# Substitutions in a nanobody designed against a TIGR02444 family protein

The target was a TIGR02444 family protein from Kordiimonas sediminis: MKDAFLDAQDRFGMDINLALLFLYLDQHNKHLTGDTIKELYSLSHHWQSVHLAPLRQRRRSAQGTADYDDLKAQELRLEKQEQKALVAACKPCDGSGRLAAEYLKSLALPQTLQAKLLKLKSQD

The starting binder was this nanobody, numbered sequentially along its chain: QVQLVESGGGLVRTGGSLRLSCAASGSISEFAAFKWYRQAPGLQREWIATILSGGDPVYASSVEGRFTGSRENEETVYLYLNNLEPEDTAVYYCEVVDYDTGESYWGQGTQVTVSS

Backbone model:
């Protein structure tokens, strides 16, 4: 199951933070307005394209060098900051939703990978 | 500690334009986002725009195409309100979110009144 998240991230551009947030909301019978979803998608895209993707490329190229551990630490800090940004923008309301399913569908993941991810329980 | 001051509100006729500004004082994260909200009397506060450090702003559907956000610098953002209608009458608020702690800081708001 952990490998399924990494596979979705690395091969299909899934933002693990956003996917986990949506799984949590779906499992707790929370839904989001269209505007909130729009903001979350925009924050996710911004963090992934502007900050994380370039840094991950640098980290992978630095494997086996003195720079690797520092780049990995920078990547973790950015992921934590993104998590704070997503949570701060999240304005949930009561109601059933399919937030995670719609997100995974939007990424065109293979259906077997989508099914694996949707079976997972959210963390607290 | 961050303090925010909104300004630029006022009375304008339908079809008019205004520029709102939000200025932060204190220490803010370079990744902090400025957000704009509005609250009409008797309604819940409505998110209308998020202005990121870098990248394009994102807008609520109700204002997209009419409102434009921009960032002057790390401490000041603007919101340009165009083609205003009476339904845009509200107190407009600025928020900064500290992405290290997840805490929010709010201004006191600036009144926009659109007359027919």

All structures and effects on binding described here were computed, not measured.

## p.Tyr59Ile/p.Asp100Trp

With p.Tyr59Ile/p.Asp100Trp, predicted binding to the target rose. In the binder's CDR3, Asp100 had hydrogen-bonded to target Gln81, whereas the broad tryptophan ring lay against target Trp47, Leu78 and Gln81. Ile59 in CDR2 kept the hydrogen bond to target Lys38, which used the binder's backbone. Burying more nonpolar surface may have helped, though neither substitution was tested alone. This mutant became the parent sequence.

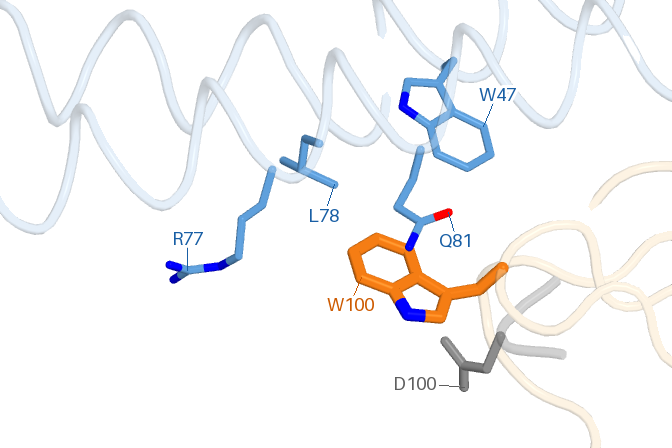
The p.Asp100Trp site, with the old binder laid onto the new pose, showing the old side chain in gray, the new in orange and target Trp47, Arg77, Leu78 and Gln81 in blue. Throughout, dashed lines are the polar contacts of just the one model drawn; the description keeps to bonds found in a majority of the models.

## p.Ser53Phe/p.Tyr99Phe

By the model's reckoning, p.Ser53Phe/p.Tyr99Phe made a far weaker binder than the parent sequence. Binder Ser53 had formed a backbone hydrogen bond with target His46, and Tyr99 had rested on target Leu43, Trp47 and Ala85. One substitution added bulk and the other removed a hydroxyl, but no reliable pose emerged to show which mattered.

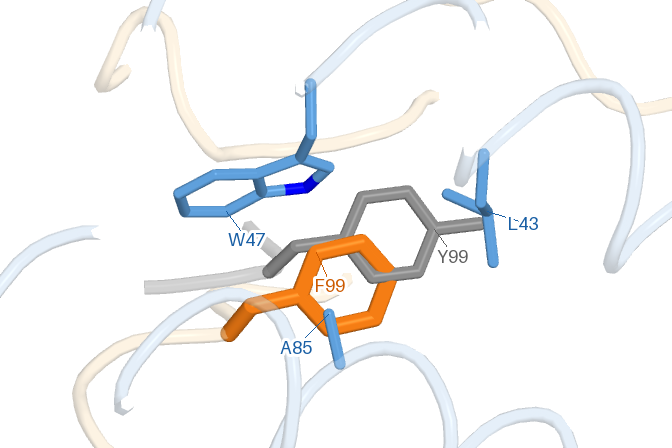
The p.Tyr99Phe site beside target Leu43, Trp47 and Ala85.

## p.Phe31Leu/p.Leu52Ser/p.Gly54Ala/p.Tyr99Leu

Following p.Phe31Leu/p.Leu52Ser/p.Gly54Ala/p.Tyr99Leu, the modelled complex was much less stable, and the binder could not be placed with confidence. Three contacting side chains had shrunk at once: Phe31 in CDR1, which had covered target Trp47, His51 and Leu78; Leu52, which had met target Ser42 and His46; and Tyr99. Binder Gly54 had made no consistent contact. The combined loss of packing was a plausible cause.

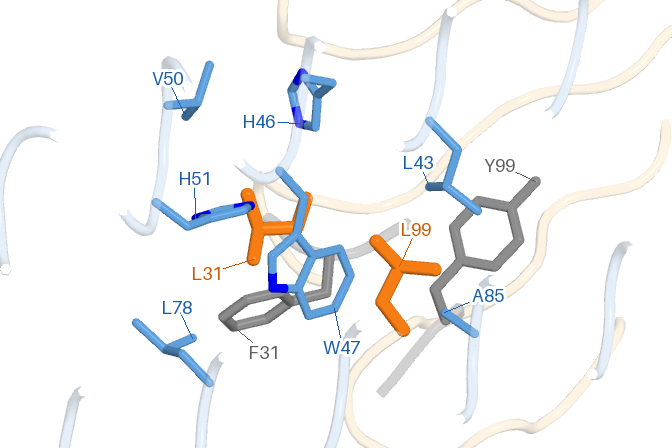
The p.Tyr99Leu and p.Phe31Leu sites, laid onto the earlier pose, with target Leu43, His46, Trp47, Val50, His51, Leu78 and Ala85.

## p.Leu52Phe

For the p.Leu52Phe mutant, predicted affinity improved. The new ring in CDR2 kept leucine's contacts with target Ser42 and His46 and also reached Leu43. A larger, flat hydrophobic group apparently covered this stretch of helix better, even though binder Ser53 lost its backbone hydrogen bond to target His46. Phe52 joined the parent sequence.

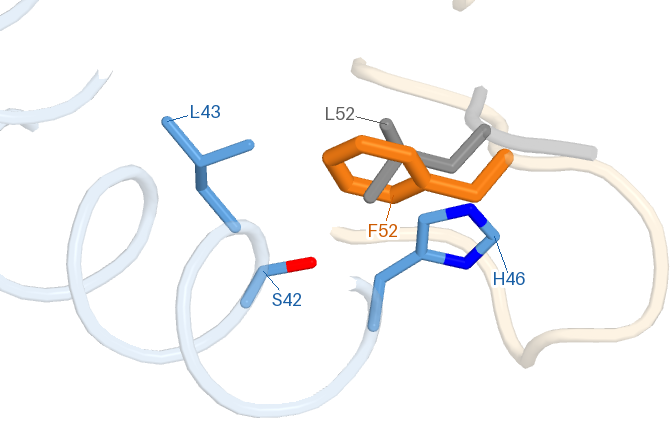
The p.Leu52Phe site beside target Ser42, Leu43 and His46.

## p.Phe31Tyr/p.Thr50Lys/p.Ser53Tyr/p.Trp100Gln

As a result of p.Phe31Tyr/p.Thr50Lys/p.Ser53Tyr/p.Trp100Gln, computed affinity decreased sharply. Binder Thr50 and Ser53 had only grazed target Glu39 and His46, and their larger replacements may have crowded that helix. The mutant also gave up the Trp100 ring and added a hydroxyl to Phe31, both beside target Trp47 and Leu78. Without a dependable pose, these effects could not be separated.

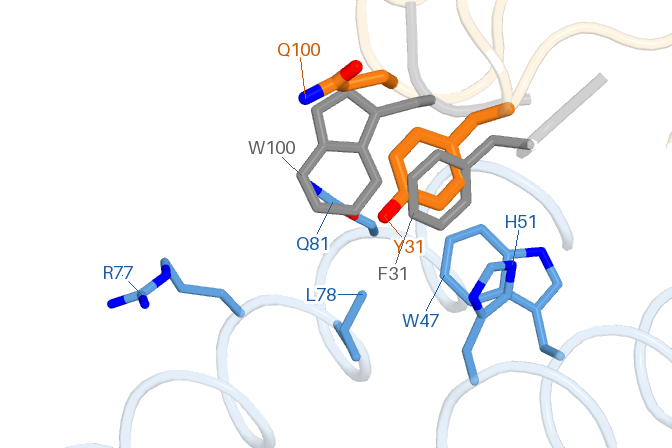
The p.Phe31Tyr and p.Trp100Gln sites with target Trp47, His51, Arg77, Leu78 and Gln81.

## p.Ser29Asp/p.Asp56His/p.Tyr99Leu/p.Trp100Asp

Grafting p.Ser29Asp/p.Asp56His/p.Tyr99Leu/p.Trp100Asp onto the parent sequence improved its predicted grip. Binder Ser29 had lacked a regular partner, but aspartate there formed a salt bridge with target Arg77 and a hydrogen bond with Gln81. Leu99 sat against target Trp47, Gln81 and Ala85, where tyrosine had most recently touched Leu43 and Ala85, and binder Val97 picked up target Ala88.

The restored Asp100 only skimmed target Arg77, Gln81 and Lys84, while position 56 made no lasting contact before or after. Acidic groups near a basic patch, together with repacking around Leu99, may have outweighed the lost tryptophan. No single substitution could be credited, and all four entered the parent sequence.

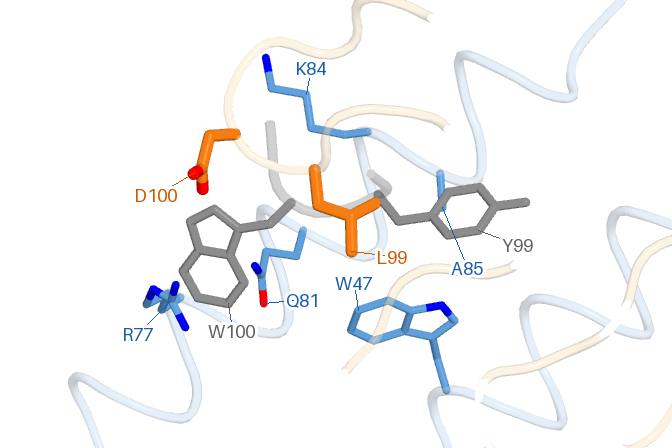
The p.Tyr99Leu and p.Trp100Asp sites, with the old binder laid onto the new pose, near target Trp47, Arg77, Gln81, Lys84 and Ala85.

## p.Val97Ile

Given p.Val97Ile, modelled binding stayed about level. Both branched side chains in CDR3 touched target Ala88, and the extra carbon found no new partner. The parent sequence kept valine.

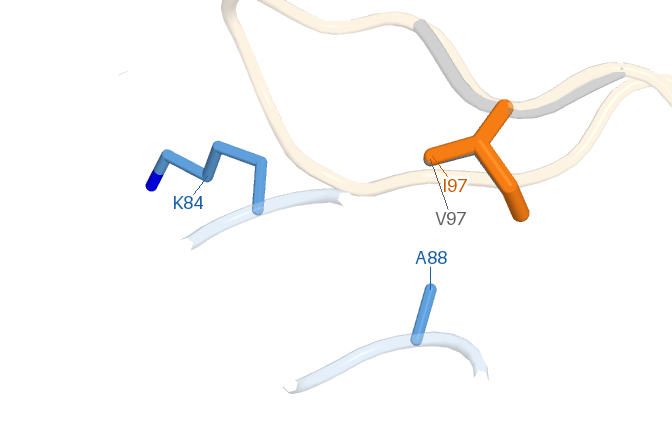
The p.Val97Ile site near target Lys84 and Ala88.

## p.Phe52Val/p.Asp100Leu

The model rated p.Phe52Val/p.Asp100Leu a much weaker binder than the parent sequence. Valine retained only target His46 of the three residues that Phe52 had covered. Leu100 gained packing with target Trp47 and Gln81, but the whole pose shifted. Two hydrogen bonds disappeared, binder Asp29 to target Gln81 and binder framework Trp47 to target Glu39, and new contacts with target His46 and His51 evidently did not compensate.

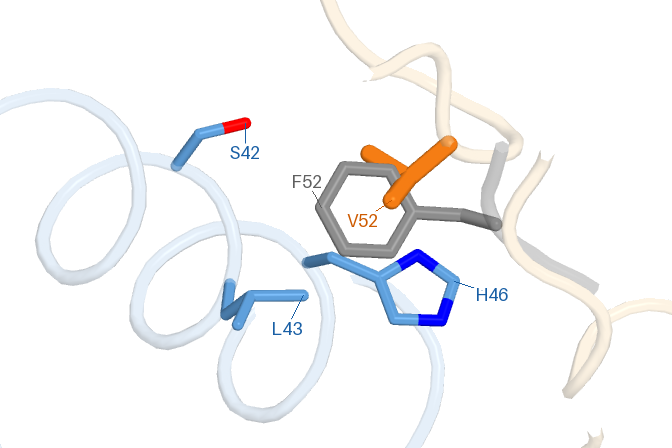
The p.Phe52Val site with target Ser42, Leu43 and His46.

## p.Phe52His/p.Leu99Ile

After p.Phe52His/p.Leu99Ile, the predicted complex was far less stable. Histidine kept all of phenylalanine's partners and added a hydrogen bond to target Ser42, although burying a polar ring can be costly. Isoleucine, which branches closer to the backbone than leucine, lost target Trp47 and Ala85 and leaned on Gln81 and Lys84. The hydrogen bonds from binder Asp29 and Trp47 vanished again, and either substitution could have been responsible.

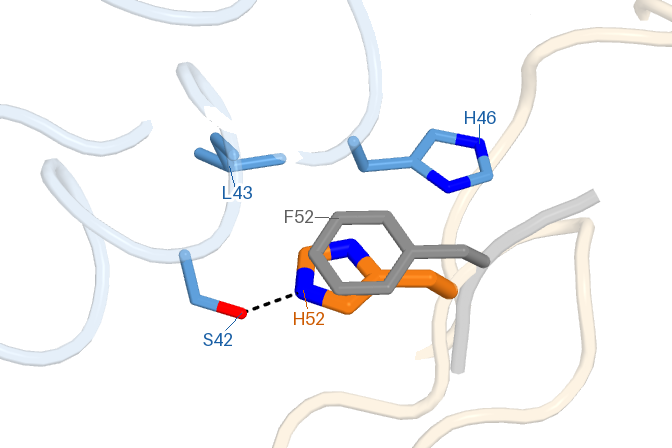
The p.Phe52His site with target Ser42, Leu43 and His46.

## p.Phe31Tyr/p.Thr101Ser

For p.Phe31Tyr/p.Thr101Ser, computed affinity held roughly steady. Tyrosine covered target Trp47, His51 and Leu78 just as phenylalanine had, and serine in CDR3, like threonine, only brushed target Lys84. Both conservative substitutions seemed tolerated, but neither was retained.

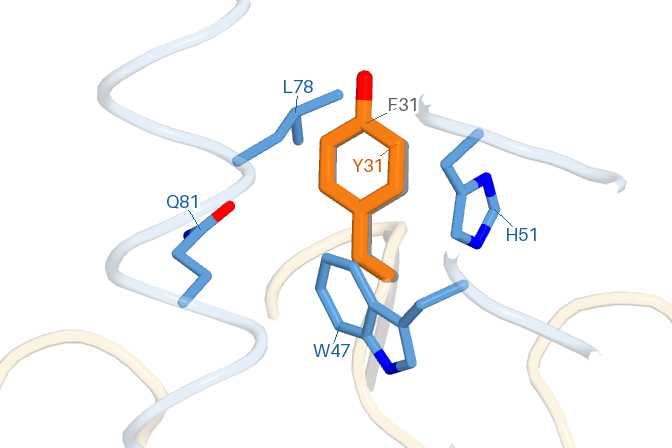
The p.Phe31Tyr site with target Trp47, His51, Leu78 and Gln81.

## p.Phe31Thr

With p.Phe31Thr, predicted affinity more or less held. The small threonine lost target Leu78 but still reached Trp47 and His51. Meanwhile, binder Leu99 gained contact with target Lys84 and Asp100 formed a salt bridge with target Arg77, perhaps offsetting the loss. A ring at position 31 thus appeared dispensable, though the parent sequence stayed unchanged.

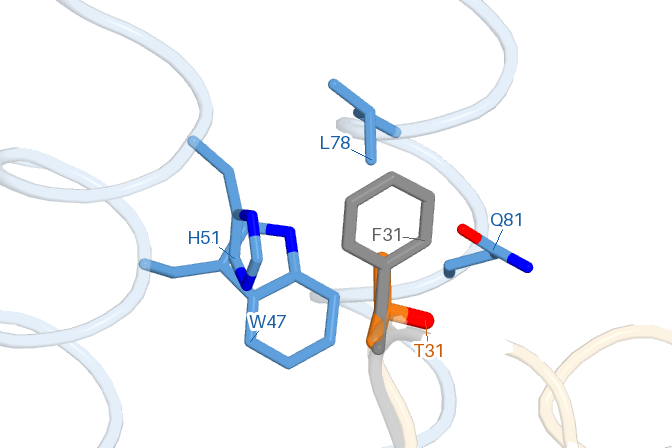
The p.Phe31Thr site with target Trp47, His51, Leu78 and Gln81.

## p.Phe52Tyr

Introducing p.Phe52Tyr greatly loosened the modelled grip on the target. The ring still lay on target Ser42, Leu43 and His46, and it gained a hydrogen bond to the backbone of Glu39. However, binder Trp47 lost its own bond to that glutamate, and Leu99 slipped off target Trp47 and Gln81 toward Lys84. Making room for a single hydroxyl apparently disturbed packing well beyond CDR2.

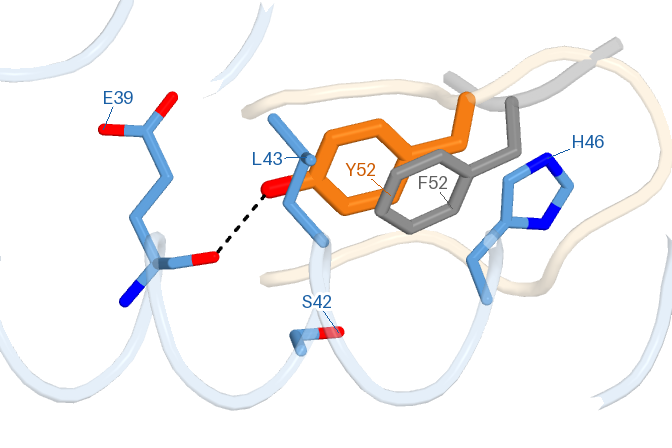
The p.Phe52Tyr site with target Glu39, Ser42, Leu43 and His46.

## p.Phe52Tyr/p.Gly102Tyr

Given p.Phe52Tyr/p.Gly102Tyr, predicted binding dropped steeply. Tyr52 now hydrogen-bonded to the backbone of target Leu43 and no longer rested on His46. In CDR3, Gly102 had scarcely reached target Lys84, whereas tyrosine covered Lys84, Val87 and Ala88. That added surface did not rescue Tyr52, and binder Leu99 again left target Trp47.

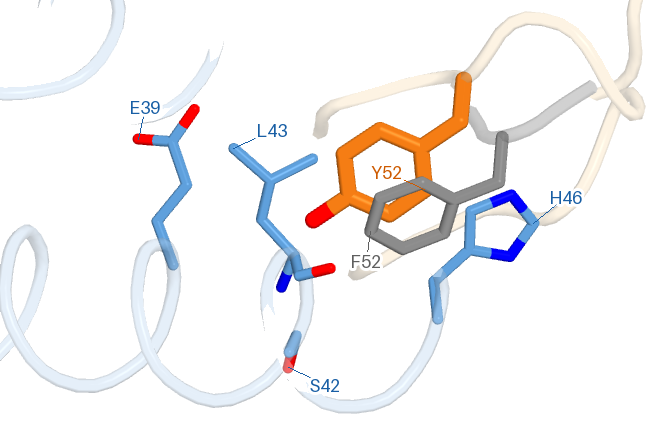
The p.Phe52Tyr site in the double mutant, with target Glu39, Ser42, Leu43 and His46.

## p.Phe31Tyr/p.Leu99Phe

In the model's estimate, p.Phe31Tyr/p.Leu99Phe bound far more weakly than the parent sequence. Tyr31 preserved its position's contacts, while Phe99 kept target Trp47 and Ala85 but lost Gln81. Binder Asp29 also let go of target Gln81, and Val97 of target Ala88. Since Tyr31 had been tolerated alongside Ser101, suspicion fell on the ring at position 99.

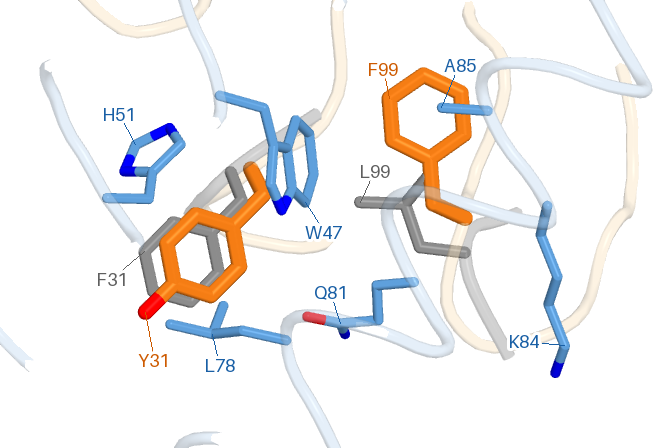
The p.Phe31Tyr and p.Leu99Phe sites with target Trp47, His51, Leu78, Gln81, Lys84 and Ala85.

## p.Phe52Leu/p.Gly102Arg

Following p.Phe52Leu/p.Gly102Arg, the computed complex was much less stable. Leucine touched target Leu43 and His46 but missed Ser42, and Arg102 found no stable partner. Binder Leu99 lost target Trp47 as well. Reversing the earlier gain at position 52 probably contributed, and a positive charge near target Lys84 may have added to the cost.

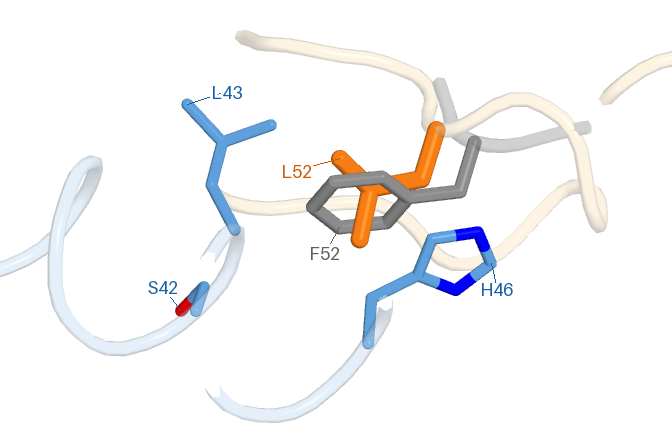
The p.Phe52Leu site with target Ser42, Leu43 and His46.

## p.Phe31Ile/p.Phe52Ala/p.Ser53Gly/p.Gly102Asn

For p.Phe31Ile/p.Phe52Ala/p.Ser53Gly/p.Gly102Asn, predicted affinity declined severely, and no convincing pose was found. The binder had lost two contacting rings and the side chain of Ser53, which in the parent sequence hydrogen-bonded to target His46. Removing Phe52 was a likely cause, given its sensitivity, but the other substitutions, including asparagine near target Lys84, could not be excluded.

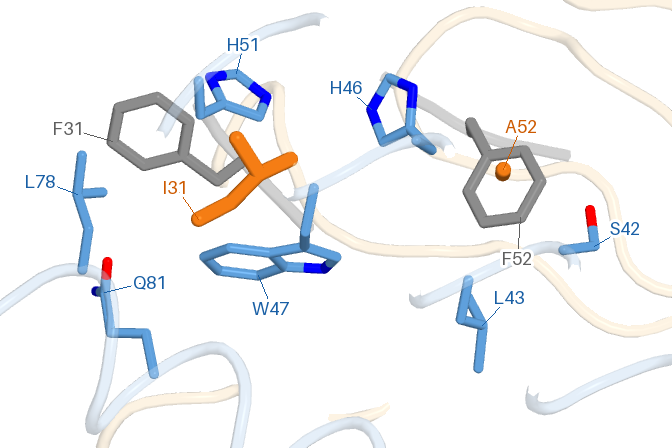
The p.Phe31Ile and p.Phe52Ala sites with target Ser42, Leu43, His46, Trp47, His51, Leu78 and Gln81.

## p.Asp100Arg/p.Thr101Ile

As a result of p.Asp100Arg/p.Thr101Ile, modelled affinity decreased. Arg100 lay against target Gln81, and Ile101 lost threonine's light touch on target Lys84. The hydrogen bonds from binder Asp29 and Trp47 broke, and Val97 left target Ala88. Reversing a charge close to target Arg77 and Lys84 may have been unfavorable, although this was not tested alone.

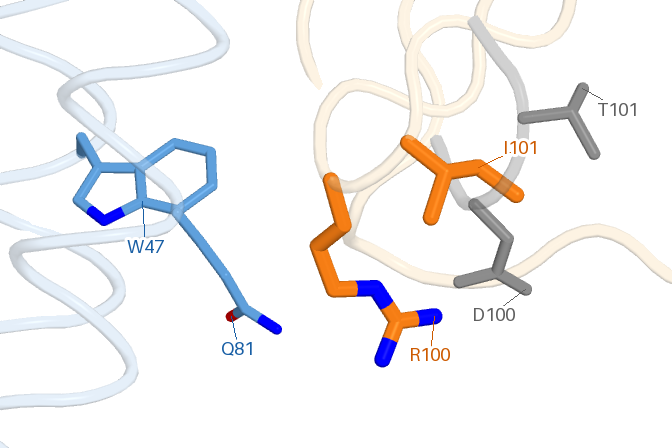
The p.Asp100Arg and p.Thr101Ile sites, with the old binder laid onto the new pose, near target Trp47 and Gln81.

## p.Leu99Phe

Placing p.Leu99Phe in the parent sequence drastically loosened its predicted grip, leaving no trustworthy pose. This supported the earlier suspicion about Phe99. Leucine had fitted among target Trp47, Gln81 and Ala85, where a rigid ring may have been awkward. Size alone was not the explanation, because earlier parent sequences had accommodated tyrosine here.

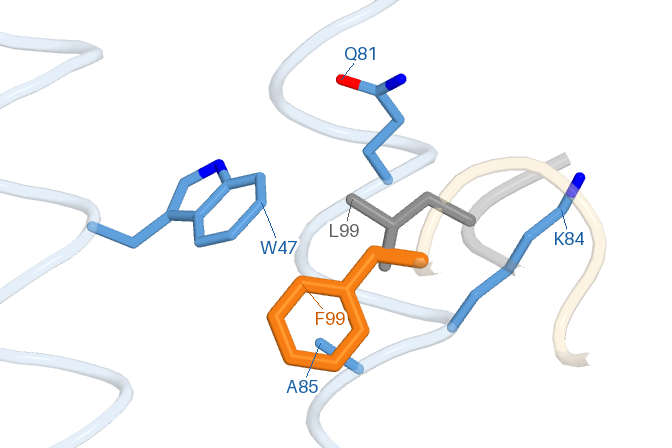
The p.Leu99Phe site with target Trp47, Gln81, Lys84 and Ala85.

## p.Thr101Trp

With p.Thr101Trp, computed binding dropped sharply. Threonine had only grazed target Lys84, tryptophan made no persistent contact, and binder Trp47 lost its hydrogen bond to target Glu39. These small changes did not explain so large a decline.

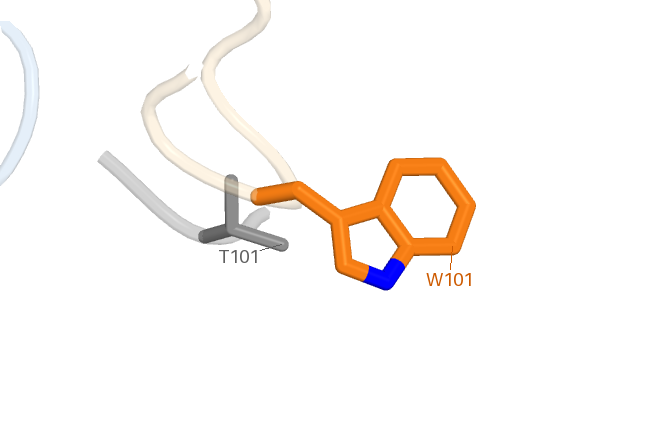
The p.Thr101Trp site, with no target residue close enough to be drawn.

## What this target wants from a binder

The best design carried p.Ser29Asp/p.Leu52Phe/p.Asp56His/p.Tyr59Ile/p.Tyr99Leu relative to the start. It had a confidently modelled interface and was predicted to bind far better.

Its sequence was: QVQLVESGGGLVRTGGSLRLSCAASGSIDEFAAFKWYRQAPGLQREWIATIFSGGHPVIASSVEGRFTGSRENEETVYLYLNNLEPEDTAVYYCEVVDLDTGESYWGQGTQVTVSS

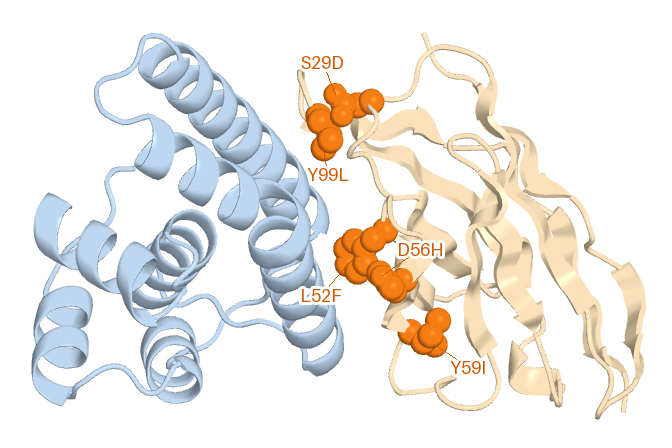
The final complex, with the target in pale blue, the binder in pale orange and side chains that differ from the start as orange spheres.

The predictions favored two well-fitted hydrophobic side chains on this helical surface. Binder position 52 did best with phenylalanine across target Ser42, Leu43 and His46, and position 99 with leucine against target Trp47, Gln81 and Ala85. There was more latitude at binder position 31, where phenylalanine, tyrosine or threonine met target Trp47 and His51, and at 97, where valine or isoleucine met target Ala88.

Polar contacts surrounded this packing. The best model placed acidic residues at binder positions 29 and 100, near target Arg77, Gln81 and Lys84, and a small Ser53 bonded to target His46. Binder Lys35, Trp47 and Thr50 held target Glu39, Glu64 and the backbone of Ile59 held target Lys38, and Ser61 held target Asp35. Most of these latter positions were never varied, so their individual worth remained unknown.

The predictions argued against smaller or more polar side chains at binder position 52, phenylalanine at 99 and tryptophan at 101. Less certainly, because other substitutions came with them, they disfavored bulky rings at 53 and arginine at 100 or 102. Overall, they favored keeping the existing packing and hydrogen bonds intact over adding a new contact at their expense.